An acidic protein surface is awkward to bind, because its carboxylates and exposed backbone groups give up their water only at a cost, and a binder must repay it with hydrogen bonds, complementary charge or close packing. The surface here belonged to an AsnC family transcriptional regulator from Halobacteria, possibly a single domain of it, and the binder was a 120-residue nanobody. All structures and binding outcomes came from computation, and none was measured at the bench.

Target: MVEAYVMITAAAGTARTVAETISELDEVSRARIIAGEFDIIAEVEAASNQELLSVVTEDIQSIENVGHTRTCIVLE

Starting nanobody, numbered sequentially rather than by an antibody scheme: EVQLVESGGGLVQAGGSLRLSCAASGFALRDANTYWYRQAPGKEREWVAAIYSKGDIYYADSVKGRFTISRDNSKNTVYLQMNSLKPEDTAVYYCNVKARVDVFERESYWGQGTQVTVSS

The predicted pose of the binder on its target:
């Protein structure tokens, strides 16, 4: 399993709705609304780096009102 | 109360087969992600297989083609069919479930494990 933190920006006023949608993904174990450059941080688990990339690009980035993402892979 | 009970471990000769079960109570496995992990003495726990709530299935490279994960929702049980067993498969096998505890979070639950010993 690969673990990552994905930081996400959301359109103004949409952070809760975006976080709820992200949290419905099977690969997402937790999503939290945060303050700063990013609006949401998600904990993601995937079977491989290829599947992690797919979750970010196909599932997260496709969500309405999602702006930018930044992925940090957990090394230990 | 959430409970996970693994069963089906034992001693088997190399090349043999075993089927592990993880029976859950207190929640429905169809609404959770279920994982098998294993830990050999002196080694770190390693991931073996996963079945997600929506039914997607993944395997570690070391077991792909030999092990099969499945879920029976009517029995609230996940299985690990282990074929072509090797001595290096010897470990304690753990069931791990990640189940939703609120709209934003899944929580992790572990069984106590079942011993698998593969003799040469």
């Amino acid at each position: 399993m690969v673990e990552a933190y994905v930081m996400i920006t959301a359109a103004a006023g949409t952070a809760r709705t975006v976080a709820e949608t992200i949290s419905e993904l099977d690969e997402v174990s937790r999503a939290r609304i945060i303050a700063g450059e990013f609006d949401i941080i998600a904990e993601v688990e995937a079977a491989s780096n290829q599947e992690l990339l797919s979750v970010v690009t196909e599932d997260i980035q496709s969500i309405e009102n999602v702006g930018h993402t930044r992925t940090c892979i957990v090394l230990e | 109360e959430v409970q996970l009970v693994e069963s089906g471990g034992g001693l088997v000769q190399a090349g043999g087969s075993l089927r592990l079960s993880c029976a859950a109570s207190g929640f429905a496995l169809r609404d959770a992600n279920t994982y098998w992990y294993r830990q050999a003495p002196g080694k770190e726990r390693e991931w073996v297989a996963a079945i997600y709530s929506k039914g997607d299935i993944y395997y570690a490279d070391s077991v792909k083609g030999r092990f099969t994960i499945s879920r029976d929702n009517s029995k609230n049980t996940v299985y690990l069919q282990m074929n072509s067993l090797k001595p290096e498969d010897t470990a304690v096998y753990y069931c791990n479930v990640k189940a939703r505890v609120d709209v934003f979070e899944r929580e992790s639950y572990w069984g106590q494990g079942t011993q698998v010993t593969v003799s040469s």

At the start, the nanobody's CDR2 lay against the target's D26–E27 loop and reached A47 and E51. CDR3 met the target helix carrying R16, A19, E20 and S23, and the neighbouring strand from S29 to A31. CDR1 and framework W47 covered the target's N-terminal M1.

The first round combined K54H in CDR2 with R106K in CDR3, and the design ranked about the same. H54 still lay against the target's D26, with a hydrogen bond replacing the one made by the lysine's backbone. K106 gave up the arginine's salt bridge to D26 but bonded to the target backbone at L25, D26 and V28. The changes could have been individually neutral or could have cancelled, and neither was kept.

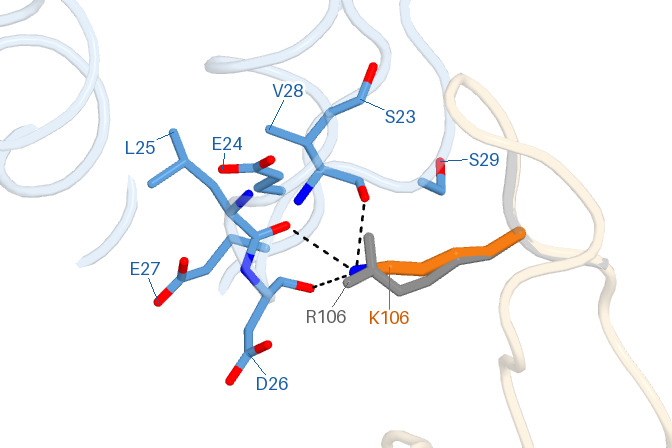
R106K beside target residues S23 to S29, with the old side chain in gray, the new one in orange and the target in blue. The close-ups each come from a single predicted structure, whose polar contacts are dashed; the discussion ignores those that don't recur across predictions.

With Y52W and S53A, both in CDR2, predicted affinity was higher. The tyrosine had rested on the target's D26 and E27; the larger indole also reached M1 and hydrogen-bonded to E27. S53 had only grazed D26, whereas A53 bonded to it through its backbone. Elsewhere, the binder's Y35 engaged target E45 and K54 formed a salt bridge with target E27, though W47 lost touch with A47. A better-seated loop was a plausible explanation, with the credit shared, and this became the working design.

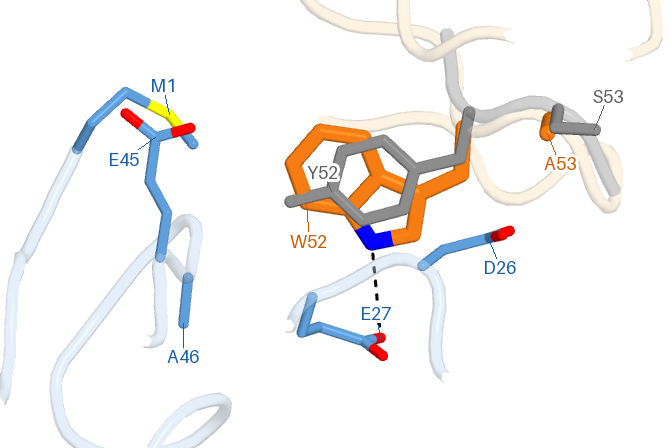
Y52W and S53A with target M1, D26, E27 and E45.

Y35L in CDR1 and K98Q in CDR3 came next, and the design ranked higher. Both old residues had engaged the target's E45. The leucine packed against M1 instead, while the glutamine replaced a salt bridge with a neutral hydrogen bond to E45. The binder's W47 regained target A47, and W52 moved its hydrogen bond from E27 to E51. Improved packing around M1 may have outweighed the lost charge pair. Both changes were carried forward.

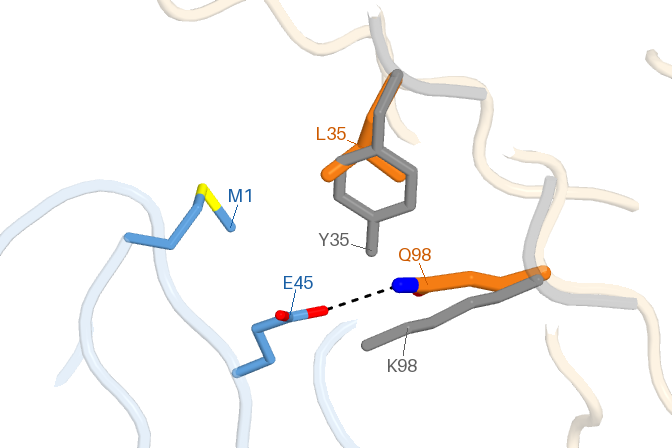
Y35L and K98Q with target M1 and E45.

The fourth round made the reversion L35Y, and the design ranked far worse. The leucine had sat on target M1, but with tyrosine the model could not place the nanobody confidently. Since tyrosine had been accommodated alongside K98, positions 35 and 98 appeared to be coupled, with Q98 relying on a suitable neighbour. L35 stayed.

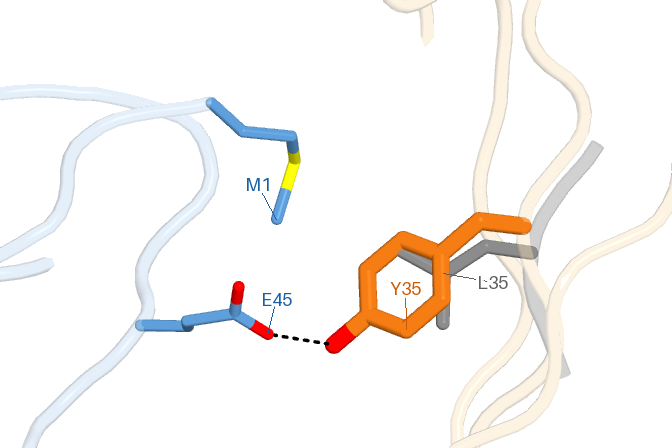
L35Y with target M1 and E45.

F104M in CDR3 left predicted affinity essentially unchanged. Phenylalanine had packed against R16, A19 and E20 on the target helix; methionine covered A19, E20 and S23 and preserved the backbone-to-backbone hydrogen bond with A31. A long, flexible nonpolar side chain could apparently stand in for the ring, but the working design kept F104.

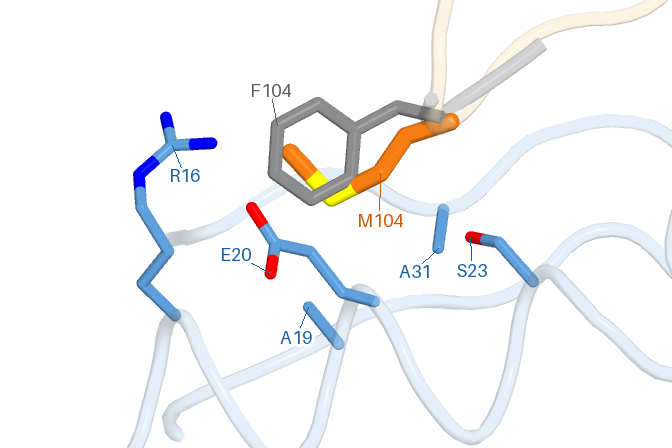
F104M with target R16, A19, E20, S23 and A31.

Pairing A53V with F104H made binding much less likely, by the model. V53 lost the alanine's backbone bond to target D26 and hardly met that residue. H104 retained packing only on E20, losing R16, A19 and the bond to A31. A branched residue may have disturbed CDR2, and a polar ring may have suited the helix poorly, but the two effects could not be separated. Both changes were dropped.

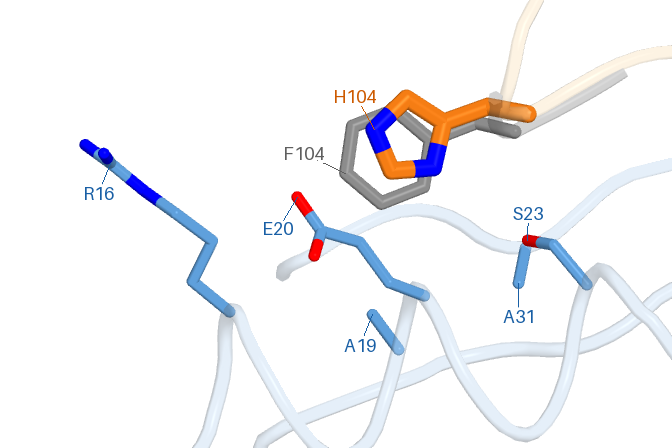
F104H with target R16, A19, E20, S23 and A31.

In round seven, K54N and E105D gave a far lower ranking. The binder's K54 had packed and bonded against target D26, and E105 had lain along target R30. The variant had no reliable pose, so there were no new contacts to compare. Shortening both side chains and removing a positive charge near an acidic loop could each have contributed, and the working design stood.

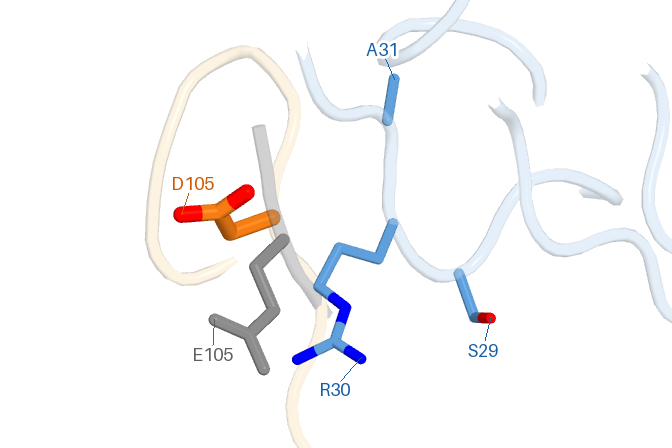
E105D, laid onto the earlier pose, with target S29, R30 and A31.

Predicted affinity fell steeply with W52F and R106Y. W52 had spanned the target's M1, D26 and E51, while R106 had paired with D26 and lain against S29. No convincing complex emerged. Phenylalanine lacks the indole NH that could bond to E51, and tyrosine lacks the arginine's charge, so either loss might have been responsible. Neither change was retained.

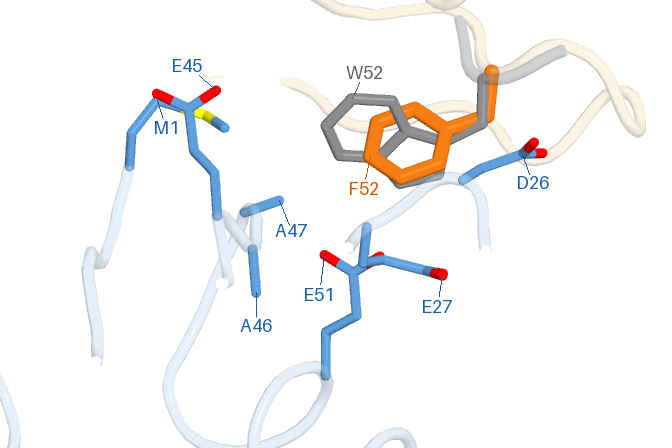
W52F, laid onto the earlier pose, with target M1, D26, E27 and E51.

F104W together with R106N also ranked far worse. The original residues had held CDR3 against the target helix and strand, with backbone bonds to A31 and S29, and the variant's placement was uncertain. Tryptophan may have been too bulky, or asparagine too short and uncharged to serve near target D26. The pair was set aside.

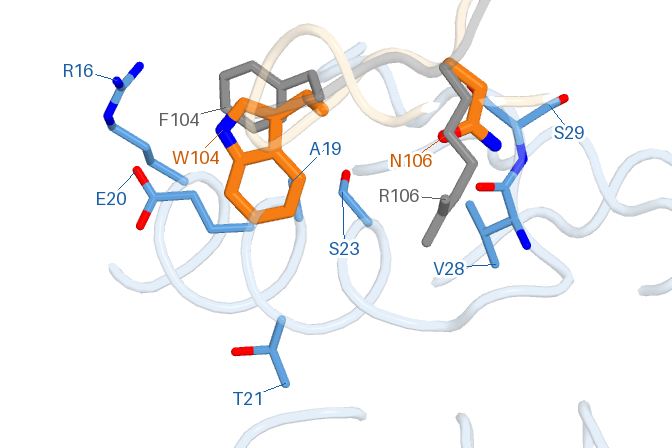
F104W and R106N, laid onto the earlier pose, with target R16, A19, E20, V28 and S29.

Round ten introduced K54Q and Y58L in CDR2, and the modelled likelihood of binding dropped sharply. K54 had sat on target D26, and Y58 had packed on A47 and E51 while hydrogen-bonding to the latter. Again the model settled on no trustworthy pose. Leucine could supply neither the flat ring nor the hydroxyl, and glutamine removed a charge, but the cost could not be apportioned. The working design was unchanged.

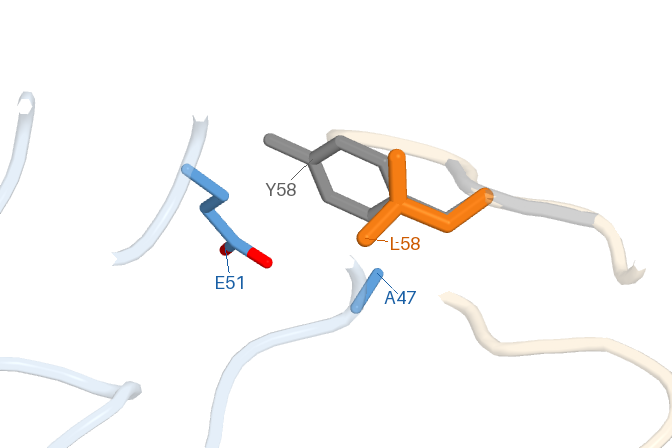
Y58L, laid onto the earlier pose, with target A47 and E51.

R106K was then made alone, and the design ranked better. The arginine's salt bridge to target D26 gave way to hydrogen bonds with the backbone of L25, D26 and V28, while the main-chain bond to S29 survived. The compact ammonium group probably fitted this cluster of carbonyls better than a flat guanidinium. In the first round, the benefit may have been masked by K54H or may have required the intervening changes. K106 joined the working design.

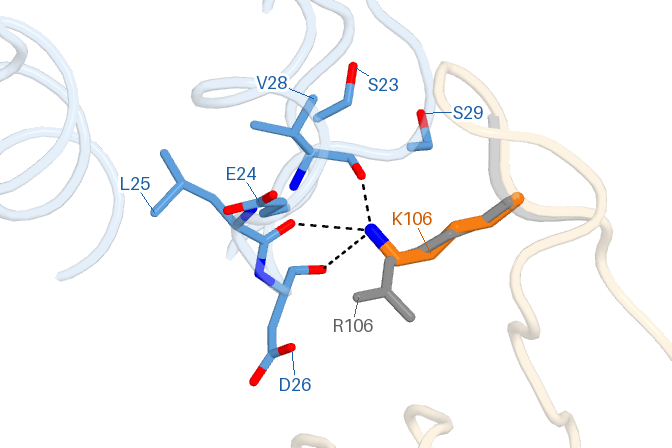
R106K with target L25, D26, V28 and S29.

The combination of Y58F and F104T had much lower predicted affinity. F58 still packed on the target's A47 and E51 but had no hydroxyl to bond with E51. T104 kept the backbone bond to A31 while losing the packing against R16, A19 and E20. Either loss could have mattered, and the changes were discarded.

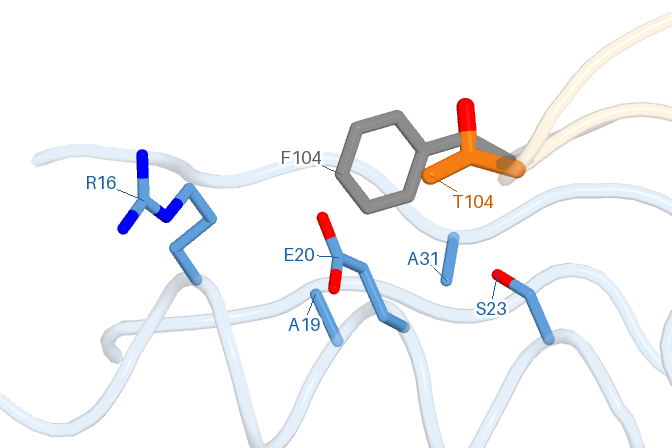
F104T with target R16, A19, E20, S23 and A31.

On its own, W52N ranked far lower. The tryptophan had covered target M1, D26, E27 and E51 and bonded to E51, whereas the asparagine variant could not be placed with confidence. Asparagine can donate a hydrogen bond too, so the reach and broad face of the ring seemed to be what was missing. W52 remained.

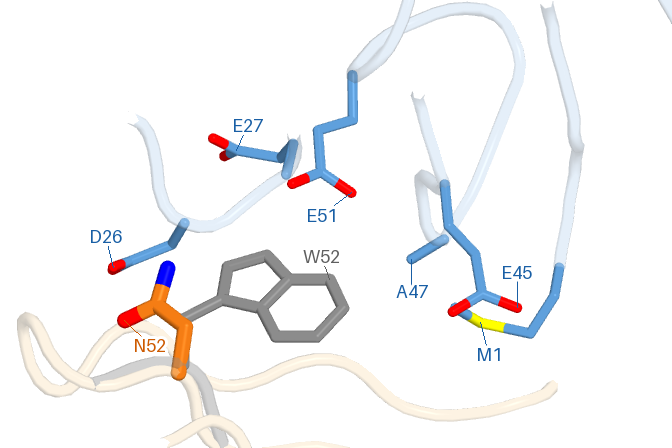
W52N, laid onto the earlier pose, with target M1, D26, E27 and E51.

In round fourteen, L35K made no appreciable difference to the ranking. Like leucine, lysine packed on target M1, and it added a salt bridge to E45, but the binder's Q98 lost its own bond to E45. One partner for that carboxylate seemed simply to have replaced another, and leucine was kept.

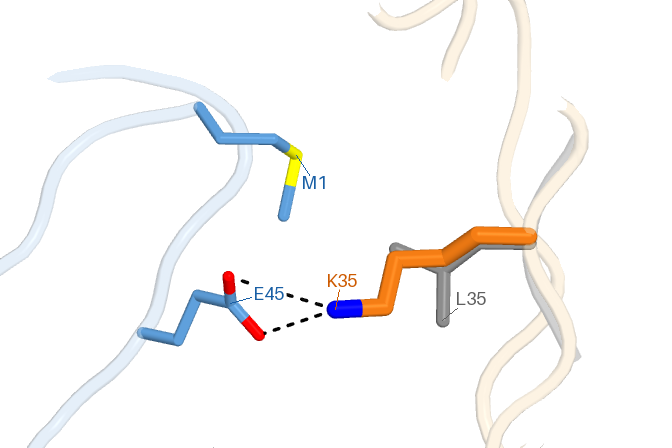
L35K with target M1 and E45.

N33Y in CDR1, with K106Y, left the nanobody far less likely to bind, by the model. N33 had bonded to the backbone of target D26, and K106 to the backbone of the same loop. With no dependable pose, the contacts could not explain the result, although rings might well have crowded places suited to slim hydrogen-bond donors. Both changes were rejected.

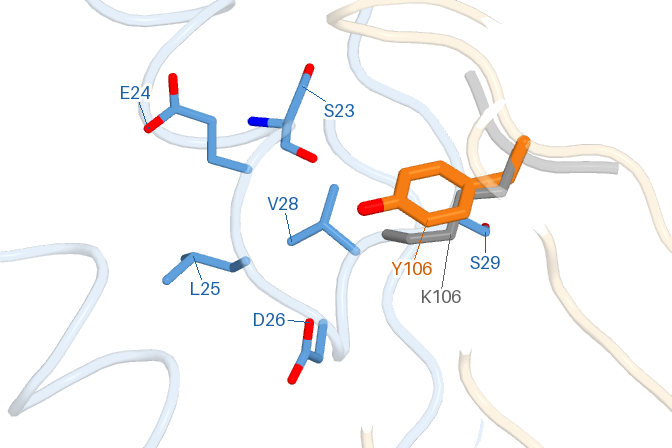
K106Y, laid onto the earlier pose, with target L25, D26, V28 and S29.

The single change F104V ranked far worse. Valine lost the packing on target R16, A19 and E20 and the bond to A31, making only a backbone bond to S23. Given that methionine had been tolerated, nonpolar character seemed insufficient without the length to reach the helix. F104 was retained.

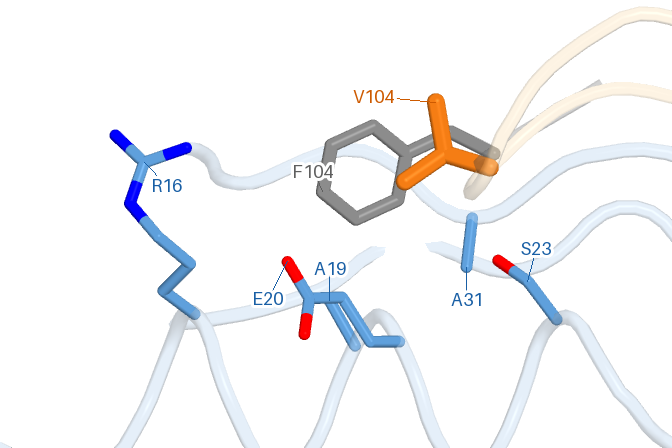
F104V with target R16, A19, E20, S23 and A31.

The best design overall was therefore the one from round eleven, carrying Y35L, Y52W, S53A, K98Q and R106K. It ranked far better than the starting nanobody, and its interface was predicted with confidence.

Final nanobody: EVQLVESGGGLVQAGGSLRLSCAASGFALRDANTLWYRQAPGKEREWVAAIWAKGDIYYADSVKGRFTISRDNSKNTVYLQMNSLKPEDTAVYYCNVQARVDVFEKESYWGQGTQVTVSS

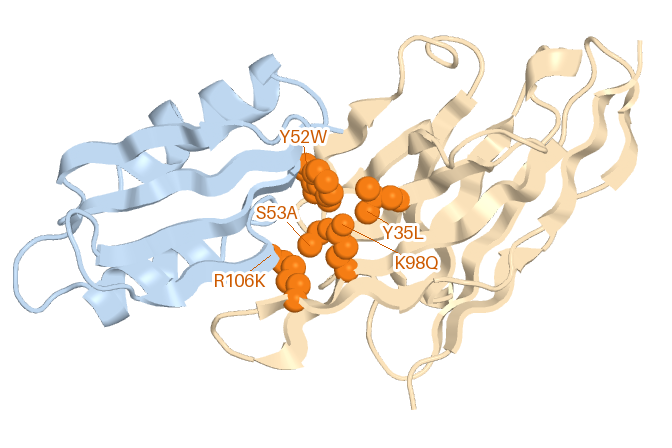
The whole final complex, with the target in pale blue, the nanobody in pale orange and the side chains that differ from the start as orange spheres.

Against this target, the predictions favored a broad aromatic residue at binder position 52, preferably tryptophan, spanning the target's M1, D26, E27 and E51. At 104 they favored phenylalanine or methionine against the helix, with the backbone bonded to A31, and at 106 a lysine directed at the target's L25–V28 backbone. Position 35 suited leucine or lysine against M1 when Q98 lay beside E45. Binder N33, A53, K54, Y58 and E105 were best left in place, although their replacements were only ever tried in pairs.

The clearest things to avoid were a small polar residue at 52, a short branched one at 104, and tyrosine at 35 alongside Q98. Uncharged residues at 106 also fared badly, though always in company with another change. Despite the acidic surface, extra salt bridges did not reliably raise predicted affinity, and the model appeared to prefer close packing and well-placed hydrogen bonds.